# Shaping a nanobody interface against DB30_00396

The starting design is a 125-residue nanobody (VHH) modelled against DB30_00396, a UPF0102 protein from Myxococcota. However plausible they look, all structures and binding effects here are computed, not measured.

Target sequence: MSKHDTRKRGRAGEDQAAALLLERGLEILDRNVTCAGAELDLIARDGETIVFVEVRSRADDLRGHPLETIDARKRSRLRRGATGWLVQRDLWERVPVRFDVVTLVGEHIQWLQDAF

Starting nanobody: EVQLVESGGGLVQPGGSLRLSCAASGFTISTANIAWFRQAPGKEREGVSGISLGVGRTYYADSVKGRFTISSDNAKNTVYLQMNSLRPEDTAVYYCARSLIVEIDGRVHTRVLYWGKGTLVTVSS

Folding the sequences together gives this model.
Amino acid sequence: MSKHDTRKRGRAGEDQAAALLLERGLEILDRNVTCAGAELDLIARDGETIVFVEVRSRADDLRGHPLETIDARKRSRLRRGATGWLVQRDLWERVPVRFDVVTLVGEHIQWLQDAF
Amino acid sequence: EVQLVESGGGLVQPGGSLRLSCAASGFTISTANIAWFRQAPGKEREGVSGISLGVGRTYYADSVKGRFTISSDNAKNTVYLQMNSLRPEDTAVYYCARSLIVEIDGRVHTRVLYWGKGTLVTVSS
């Protein structure tokens, strides 16, 4: 699969994930931001909790274990980016934080809350 | 414009068979989730069978498992429901639907995006 096709699916998947979050009452705070060298797909608020959402769009992701689709290096980068985003807003260690994964394949969406 | 057009309904004797078709236009079914629902007189609409073409899975209600078979023909952009060993309790208006399957922490929710107009199936002597 070409790099161009992967990017198209990623952008469409992020729009679908954002719509799901909004429908479920979360507020979207930021999208597609780079912080501390890490790209953060969606950042939302669920009540008092700041939610960092990683969006994935691959067919085999829905059949595997969520932890098997995001490796430790990627998780570490996301945590670093999230910390940077929070520090910039004077929120670090002042609000609850969680990391969610949304996986989309066609018209099947899997939302795993507090995935790592 | 998205359309789902059902066909193949009719009157059939108990033990008989019918094949319903759901022709889709305005979108490609190859990664869609298409489901059949039915509504008997005085009852709520209920799920019968579904096919998630993006993930390659099929689903059946317990009441129809072993008697009904869902399939697709992507070249014709059409989903089929083969209904065998029909019973009077299968009498209903059958609806094809395009749906979104949302799974949150293992709990499955189905949201219908578009309904077809339905086709009547009557199973009677």
């Amino acid at each position: 699969m070409s790099k161009h096709d992967t990017r198209k699916r990623g952008r469409a998947g992020e729009d679908q994930a954002a719509a799901l979050l909004l429908e479920r009452g979360l507020e979207i705070l930021d999208r597609n931001v780079t912080c501390a060298g890490a790209e953060l797909d969606l950042i939302a608020r669920d009540g008092e909790t700041i939610v960092f959402v990683e969006v994935r769009s691959r067919a085999d992701d829905l059949r595997g274990h969520p932890l098997e689709t995001i490796d430790a290096r990627k998780r570490s980068r996301l945590r670093r980016g999230a910390t940077g985003w929070l520090v910039q807003r004077d929120l670090w260690e002042r609000v609850p934080v969680r990391f969610d994964v949304v996986t989309l394949v066609g018209e099947h969406i899997q939302w795993l809350q507090d995935a790592f | 414009e998205v359309q789902l057009v059902e066909s193949g309904g009719g009157l059939v004797q108990p033990g008989g068979s019918l094949r319903l078709s759901c022709a889709a236009s305005g979108f490609t079914i190859s990664t869609a989730n298409i489901a059949w629902f039915r509504q008997a007189p005085g009852k709520e609409r209920e799920g019968v069978s579904g096919i998630s073409l993006g993930v390659g899975r099929t689903y059946y209600a317990d009441s129809v498992k072993g008697r009904f078979t869902i399939s697709s023909d992507n070249a014709k952009n059409t989903v089929y429901l083969q209904m065998n060993s029909l019973r009077p309790e299968d009498t209903a208006v059958y609806y094809c639907a395009r749906s979104l399957i949302v799974e949150i922490d293992g709990r499955v929710h189905t949201r219908v995006l578009y309904w077809g107009k339905g086709t009547l199936v009557t199973v009677s002597s």

Residues are numbered sequentially along each chain, not by an antibody scheme.

The binder's CDR3 lies along a target strand, where its I101, E103 and D105 make backbone hydrogen bonds with the target's E107, I109 and W111. Between them, binder L100 packs against target E107 and I109, V102 against L20, and I104 against R24 and W111. Binder R98 and R111 form salt bridges with target E107 and E23, respectively. In CDR1, T31 and N33 hydrogen-bond to the target's E107, while V55 of CDR2 rests on the target's V105.

Each trial mutates the binder and is compared with the template, the best design so far.

## Trial 1: A32->L and S99->V

A32->L with S99->V outperforms the starting design in silico. In CDR1, alanine only grazes the target's E107, whereas the longer leucine packs against it. Position 99 in CDR3 stays peripheral. Binder S52 gains a hydrogen bond to target H108, and binder L113 now packs on E107, although T31 and N33 lose their backbone bonds to that glutamate and R98 its packing. The new contacts may outweigh the old, but neither mutation can be credited alone. Both enter the template.

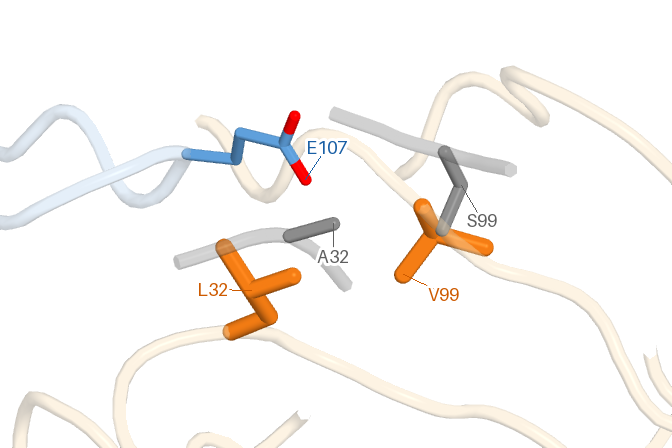
A32->L and S99->V near target E107, with old side chains gray, new ones orange and target residues blue. Each close-up shows one of several predicted models, with close polar atoms joined by dashes; the text counts only contacts that most of the models share.

## Trial 2: S52->D and R111->S

S52->D with R111->S brings a large predicted loss, and no reliable pose emerges. In the template, S52 of CDR2 hydrogen-bonds to the target's H108, and R111 of CDR3 pairs with the target's E23. Serine cannot replace that salt bridge, and aspartate adds negative charge against an acidic surface. Either could be costly, and the template stays.

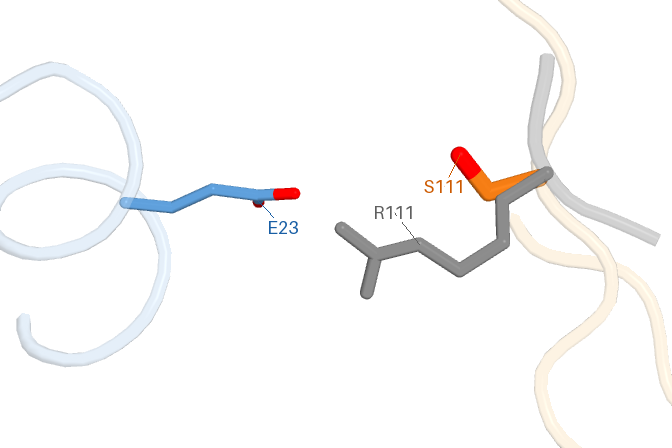
R111->S beside target E23.

## Trial 3: N33->Q, V55->I and R98->Q

Combining N33->Q, V55->I and R98->Q makes a much poorer predicted binder, whose placement is uncertain. The template's N33 bonds to the backbone of target E107, and its V55 packs on target V105 and H108. Both grow by one carbon. The clearer chemical cost is at 98, since neutral glutamine cannot keep the salt bridge to E107.

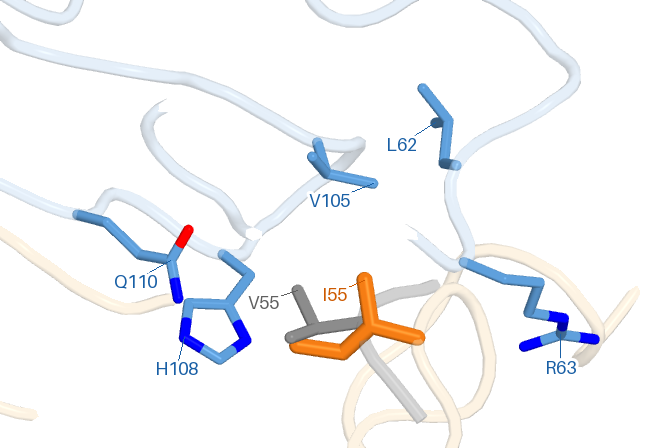
V55->I near target L62, V105 and H108, overlaid on the template's pose.

## Trial 4: V55->P, R98->L and E103->D

The variant carrying V55->P, R98->L and E103->D is far inferior by the score and lacks a dependable pose. Leucine removes the charge facing target E107, and proline constrains the CDR2 backbone beside target V105. The template's E103 hydrogen-bonds to target H108 and Q110, which the shorter aspartate may struggle to reach.

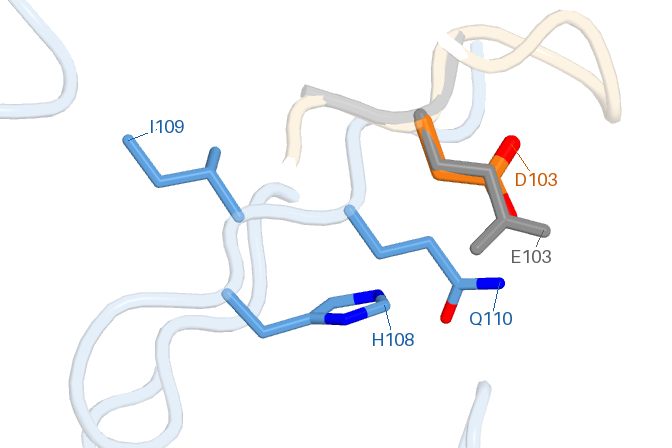
E103->D with target H108, I109 and Q110.

## Trial 5: L32->E and Y59->H

L32->E with Y59->H underperforms badly in silico, leaving the binder's position unresolved. Y59 in CDR2 only brushes the target's H108, so its contacts explain little. L32, however, packs on the target's E107, and a glutamate there would plausibly be repelled by the like charge.

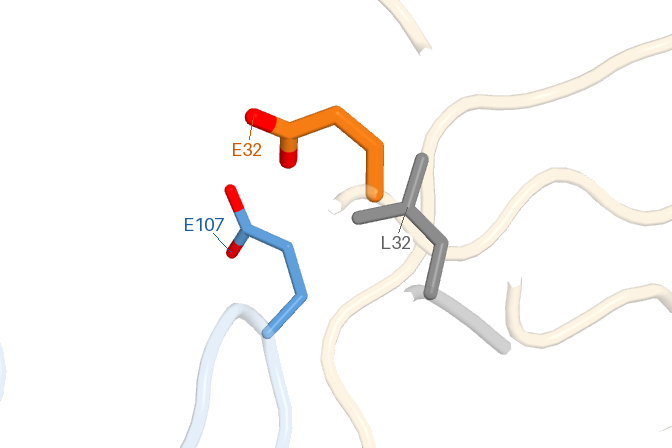
L32->E next to target E107.

## Trial 6: R98->Y, V99->N and H109->I

For R98->Y, V99->N and H109->I, the predicted loss is large, with no trustworthy complex. Binder V99 and H109, both in CDR3, make only glancing contact with target E107 and R24, respectively. Suspicion falls again on position 98, where tyrosine offers a hydroxyl but no positive charge for E107.

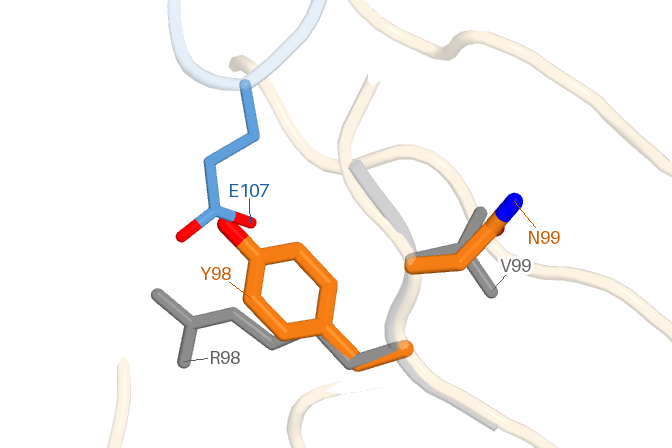
R98->Y and V99->N near target E107, overlaid on the template's pose.

## Trial 7: N33->Y, L53->E and I104->Q

N33->Y, L53->E and I104->Q together are markedly inferior by the score, and the pose is undetermined. L53 in CDR2 has no consistent target contact. The template's I104 packs on target R24, W111 and Q113, a patch that may suit a polar amide less well. Tyrosine also puts a bulky ring where N33 bonds to the target's backbone.

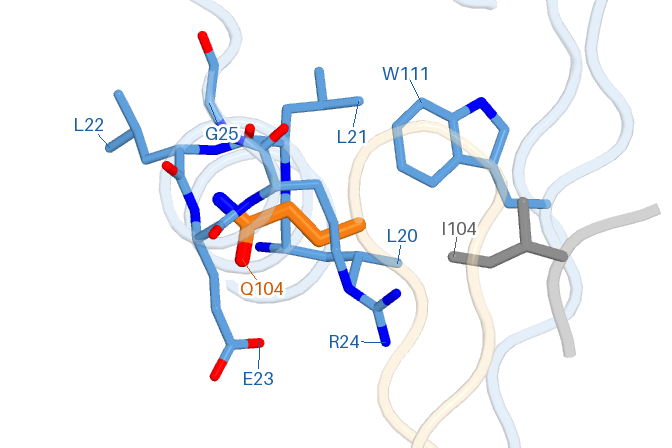
I104->Q near target L20, R24 and W111, overlaid on the template's pose.

## Trial 8: R57->K, I101->F and E103->R

With R57->K, I101->F and E103->R, the design is a far poorer predicted binder and cannot be placed reliably. R57 in CDR2 merely skims the target's Q110, but the other two sit in the paired CDR3 strand. Phenylalanine may crowd target H108, against which I101 packs. Arginine reverses the charge at 103 and cannot accept hydrogen bonds from target H108 or Q110 as glutamate can.

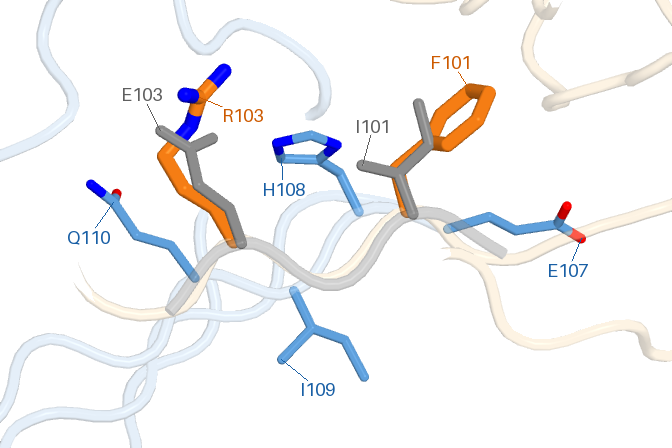
E103->R and I101->F along target E107 to Q110.

## Trial 9: N33->F, V55->W and V99->N

N33->F, V55->W and V99->N fall far short of the template in silico, with no credible pose. Phenylalanine lacks the amide with which N33 bonds to the backbone of target E107, and tryptophan may be too large for valine's place against target V105 and H108. The slight contact at 99 offers little explanation.

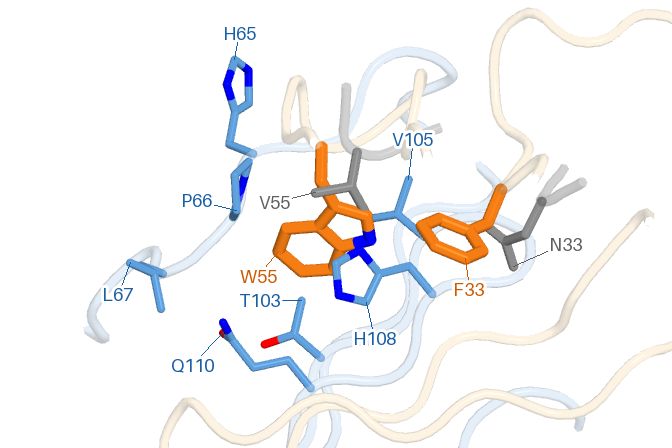
V55->W and N33->F with target residues including P66, V105 and H108.

## Trial 10: I104->M and L113->R

I104->M with L113->R gives a steep predicted loss and no settled pose. Methionine is still hydrophobic, but may fit target R24 and W111 less snugly than branched isoleucine. At 113 in CDR3, arginine replaces a leucine packed on target E107 and ought to complement its charge. The contacts leave the size of this loss unexplained.

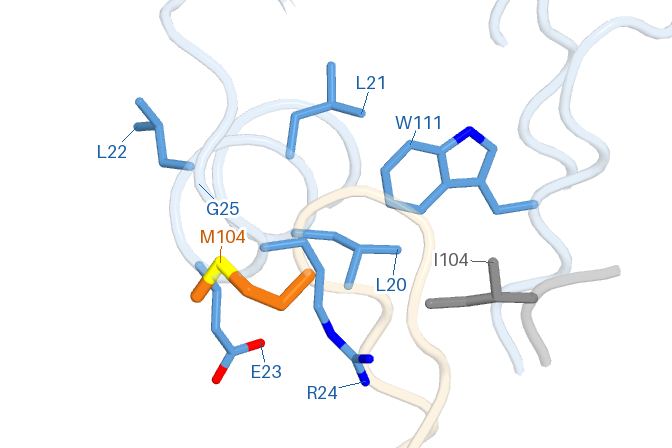
I104->M near target L20, R24 and W111, overlaid on the template's pose.

## Trial 11: T31->I, G54->F and R98->W

The combination T31->I, G54->F and R98->W is much inferior by the score, and its docking is uncertain. Binder T31 lies lightly against target G106, and G54 against target R63 and V105, where a phenyl ring may not fit. Tryptophan gives up the salt bridge to target E107, like every earlier replacement of R98.

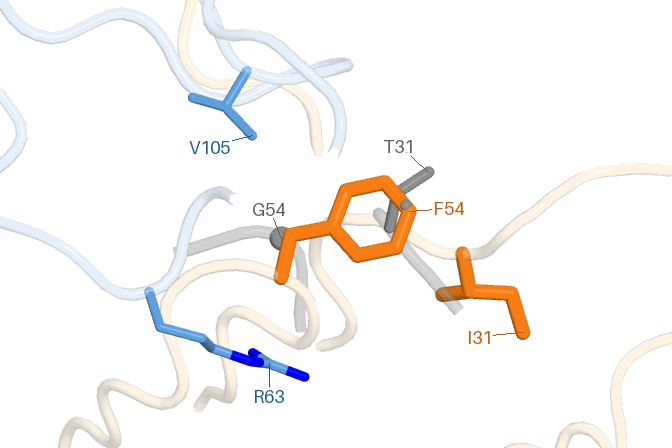
G54->F and T31->I with target R63 and V105, overlaid on the template's pose.

## Trial 12: G54->A and V102->I

G54->A with V102->I yields a predicted gain. Where glycine only skirts the target, A54 makes a backbone hydrogen bond to target R63. Binder V55 shifts from target V105 to L62, and R57 bonds to the backbone of L62. In CDR3, I102 keeps valine's contact with target L20 using one more carbon. A resettled CDR2 or fuller hydrophobic packing could account for the result. Both mutations join the template.

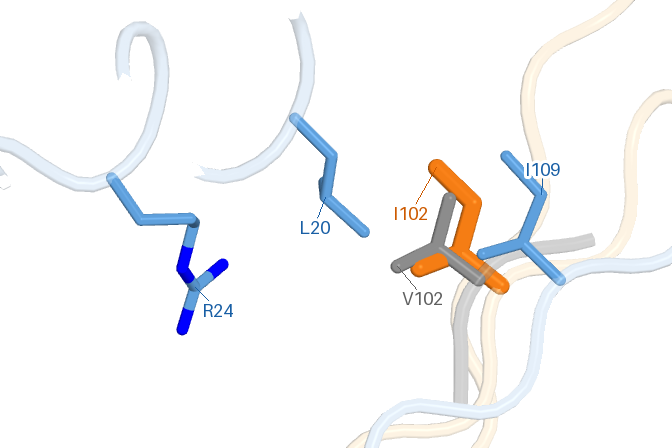
V102->I among target L20, R24 and I109.

## Trial 13: V55->Q and L113->R

V55->Q with L113->R underperforms the new template in silico. Q55 trades valine's packing on target L62 for packing and a hydrogen bond with target H108, and R113 forms a salt bridge with target E107. However, binder S52, A54 and R57 lose their hydrogen bonds to target H108, R63 and L62, respectively. The new polar contacts apparently do not repay the disturbance to CDR2, and the template stays.

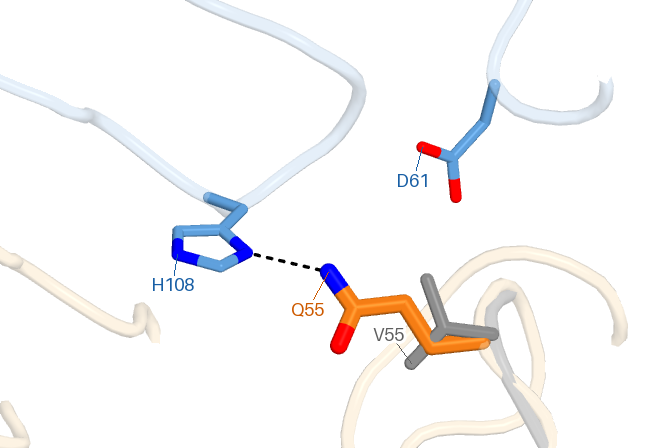
V55->Q near target D61 and H108, with the template overlaid on the variant's pose.

## Trial 14: L100->K and I101->Q

L100->K with I101->Q produces a much poorer predicted binder with no well-defined pose. Lysine might complement target E107, but L100 also packs on the hydrophobic target I109, an awkward neighbor for a charge. Glutamine removes the β-branching at 101, a shape that favors the extended backbone pairing with those two target residues.

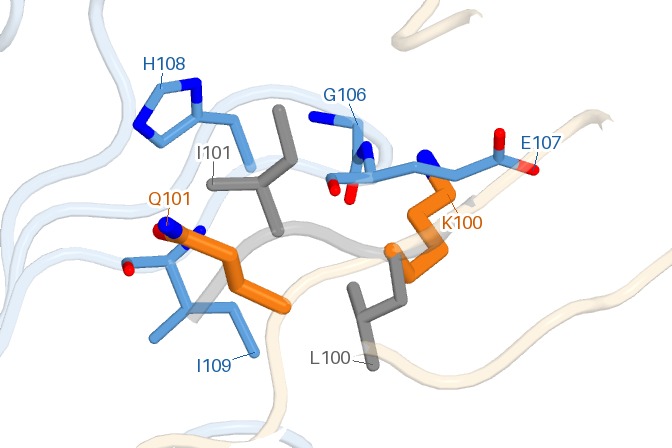
L100->K and I101->Q along target G106 to I109, overlaid on the template's pose.

## Trial 15: L32->A, N33->S and I101->T

L32->A, N33->S and I101->T together are superior by the score. Alanine gives up leucine's packing on target E107, but S33 keeps asparagine's bond to that residue's backbone and adds one from its own backbone. Binder T31 regains its backbone bond to E107, suggesting that smaller side chains let CDR1 settle closer.

T101, β-branched like isoleucine, preserves the strand pairing and the packing on target H108. In CDR2, S52 now packs on H108 and A54 on target V105, while the contacts with target L62 and R63 gained in trial 12 disappear. All three mutations are carried forward, their individual effects unknown.

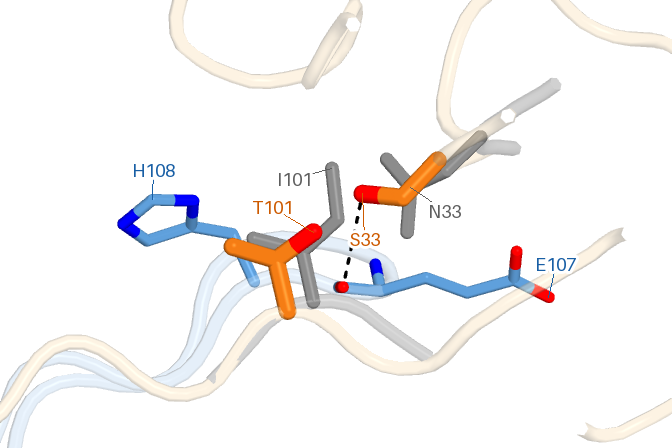
I101->T and N33->S beside target E107 and H108.

## Trial 16: E103->Y and I104->S

E103->Y with I104->S incurs a large predicted loss, and no convincing pose remains. Tyrosine replaces the carboxylate that bonds to target H108, and serine is probably too small and polar to cover target R24 and W111 as isoleucine does. The template stays.

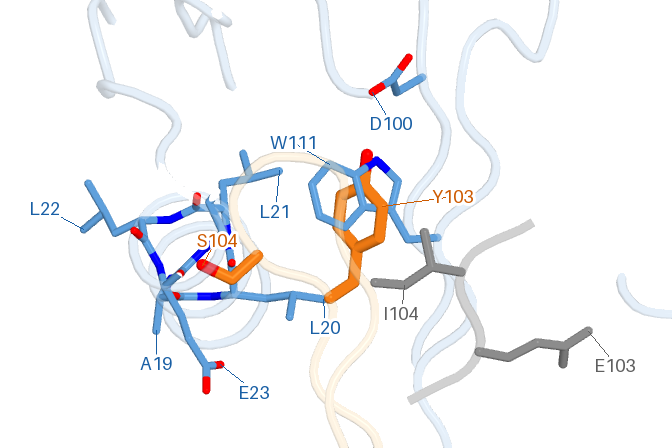
E103->Y and I104->S with target L20, R24 and W111, overlaid on the template's pose.

## The final design and what the target wants

The best design comes from trial 15. It is a far better predicted binder than the start, with a confidently modelled interface. It carries N33->S, G54->A, S99->V, I101->T and V102->I, with position 32 back at alanine.

Final nanobody: EVQLVESGGGLVQPGGSLRLSCAASGFTISTASIAWFRQAPGKEREGVSGISLAVGRTYYADSVKGRFTISSDNAKNTVYLQMNSLRPEDTAVYYCARVLTIEIDGRVHTRVLYWGKGTLVTVSS

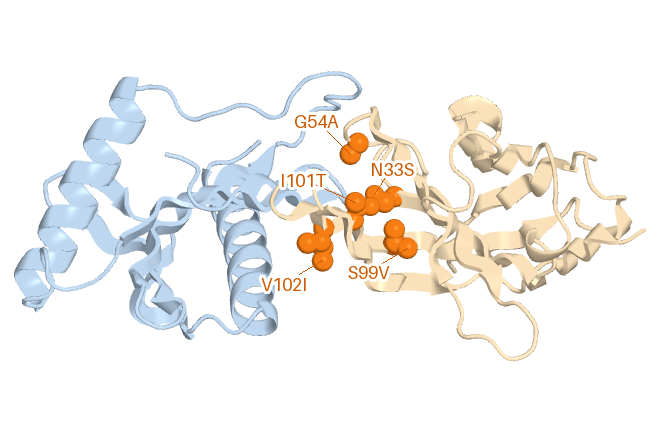
The final complex, with the target pale blue, the binder pale orange and side chains that differ from the start as orange spheres.

Because mutations always come in groups, preferences at single positions are inferences. The predictions favor an intact CDR3 strand, with binder positions 101, 103 and 105 pairing with the backbone of target E107, I109 and W111. They favor a β-branched residue at 101, glutamate at 103 for target H108, and branched hydrophobic side chains at 100, 102 and 104 for target I109, L20 and W111. Arginines at binder 98 and 111 answer target E107 and E23.

Around this core, the predictions favor compact residues: alanine at 32 and serine at 33 beside target E107, and serine at 52, alanine at 54 and valine at 55 near target V105 and H108. They disfavor aromatic rings at 33, 54, 55 and 101, new acidic residues at 32 and 52, loss of either salt bridge, and polar replacements at 100 or 104.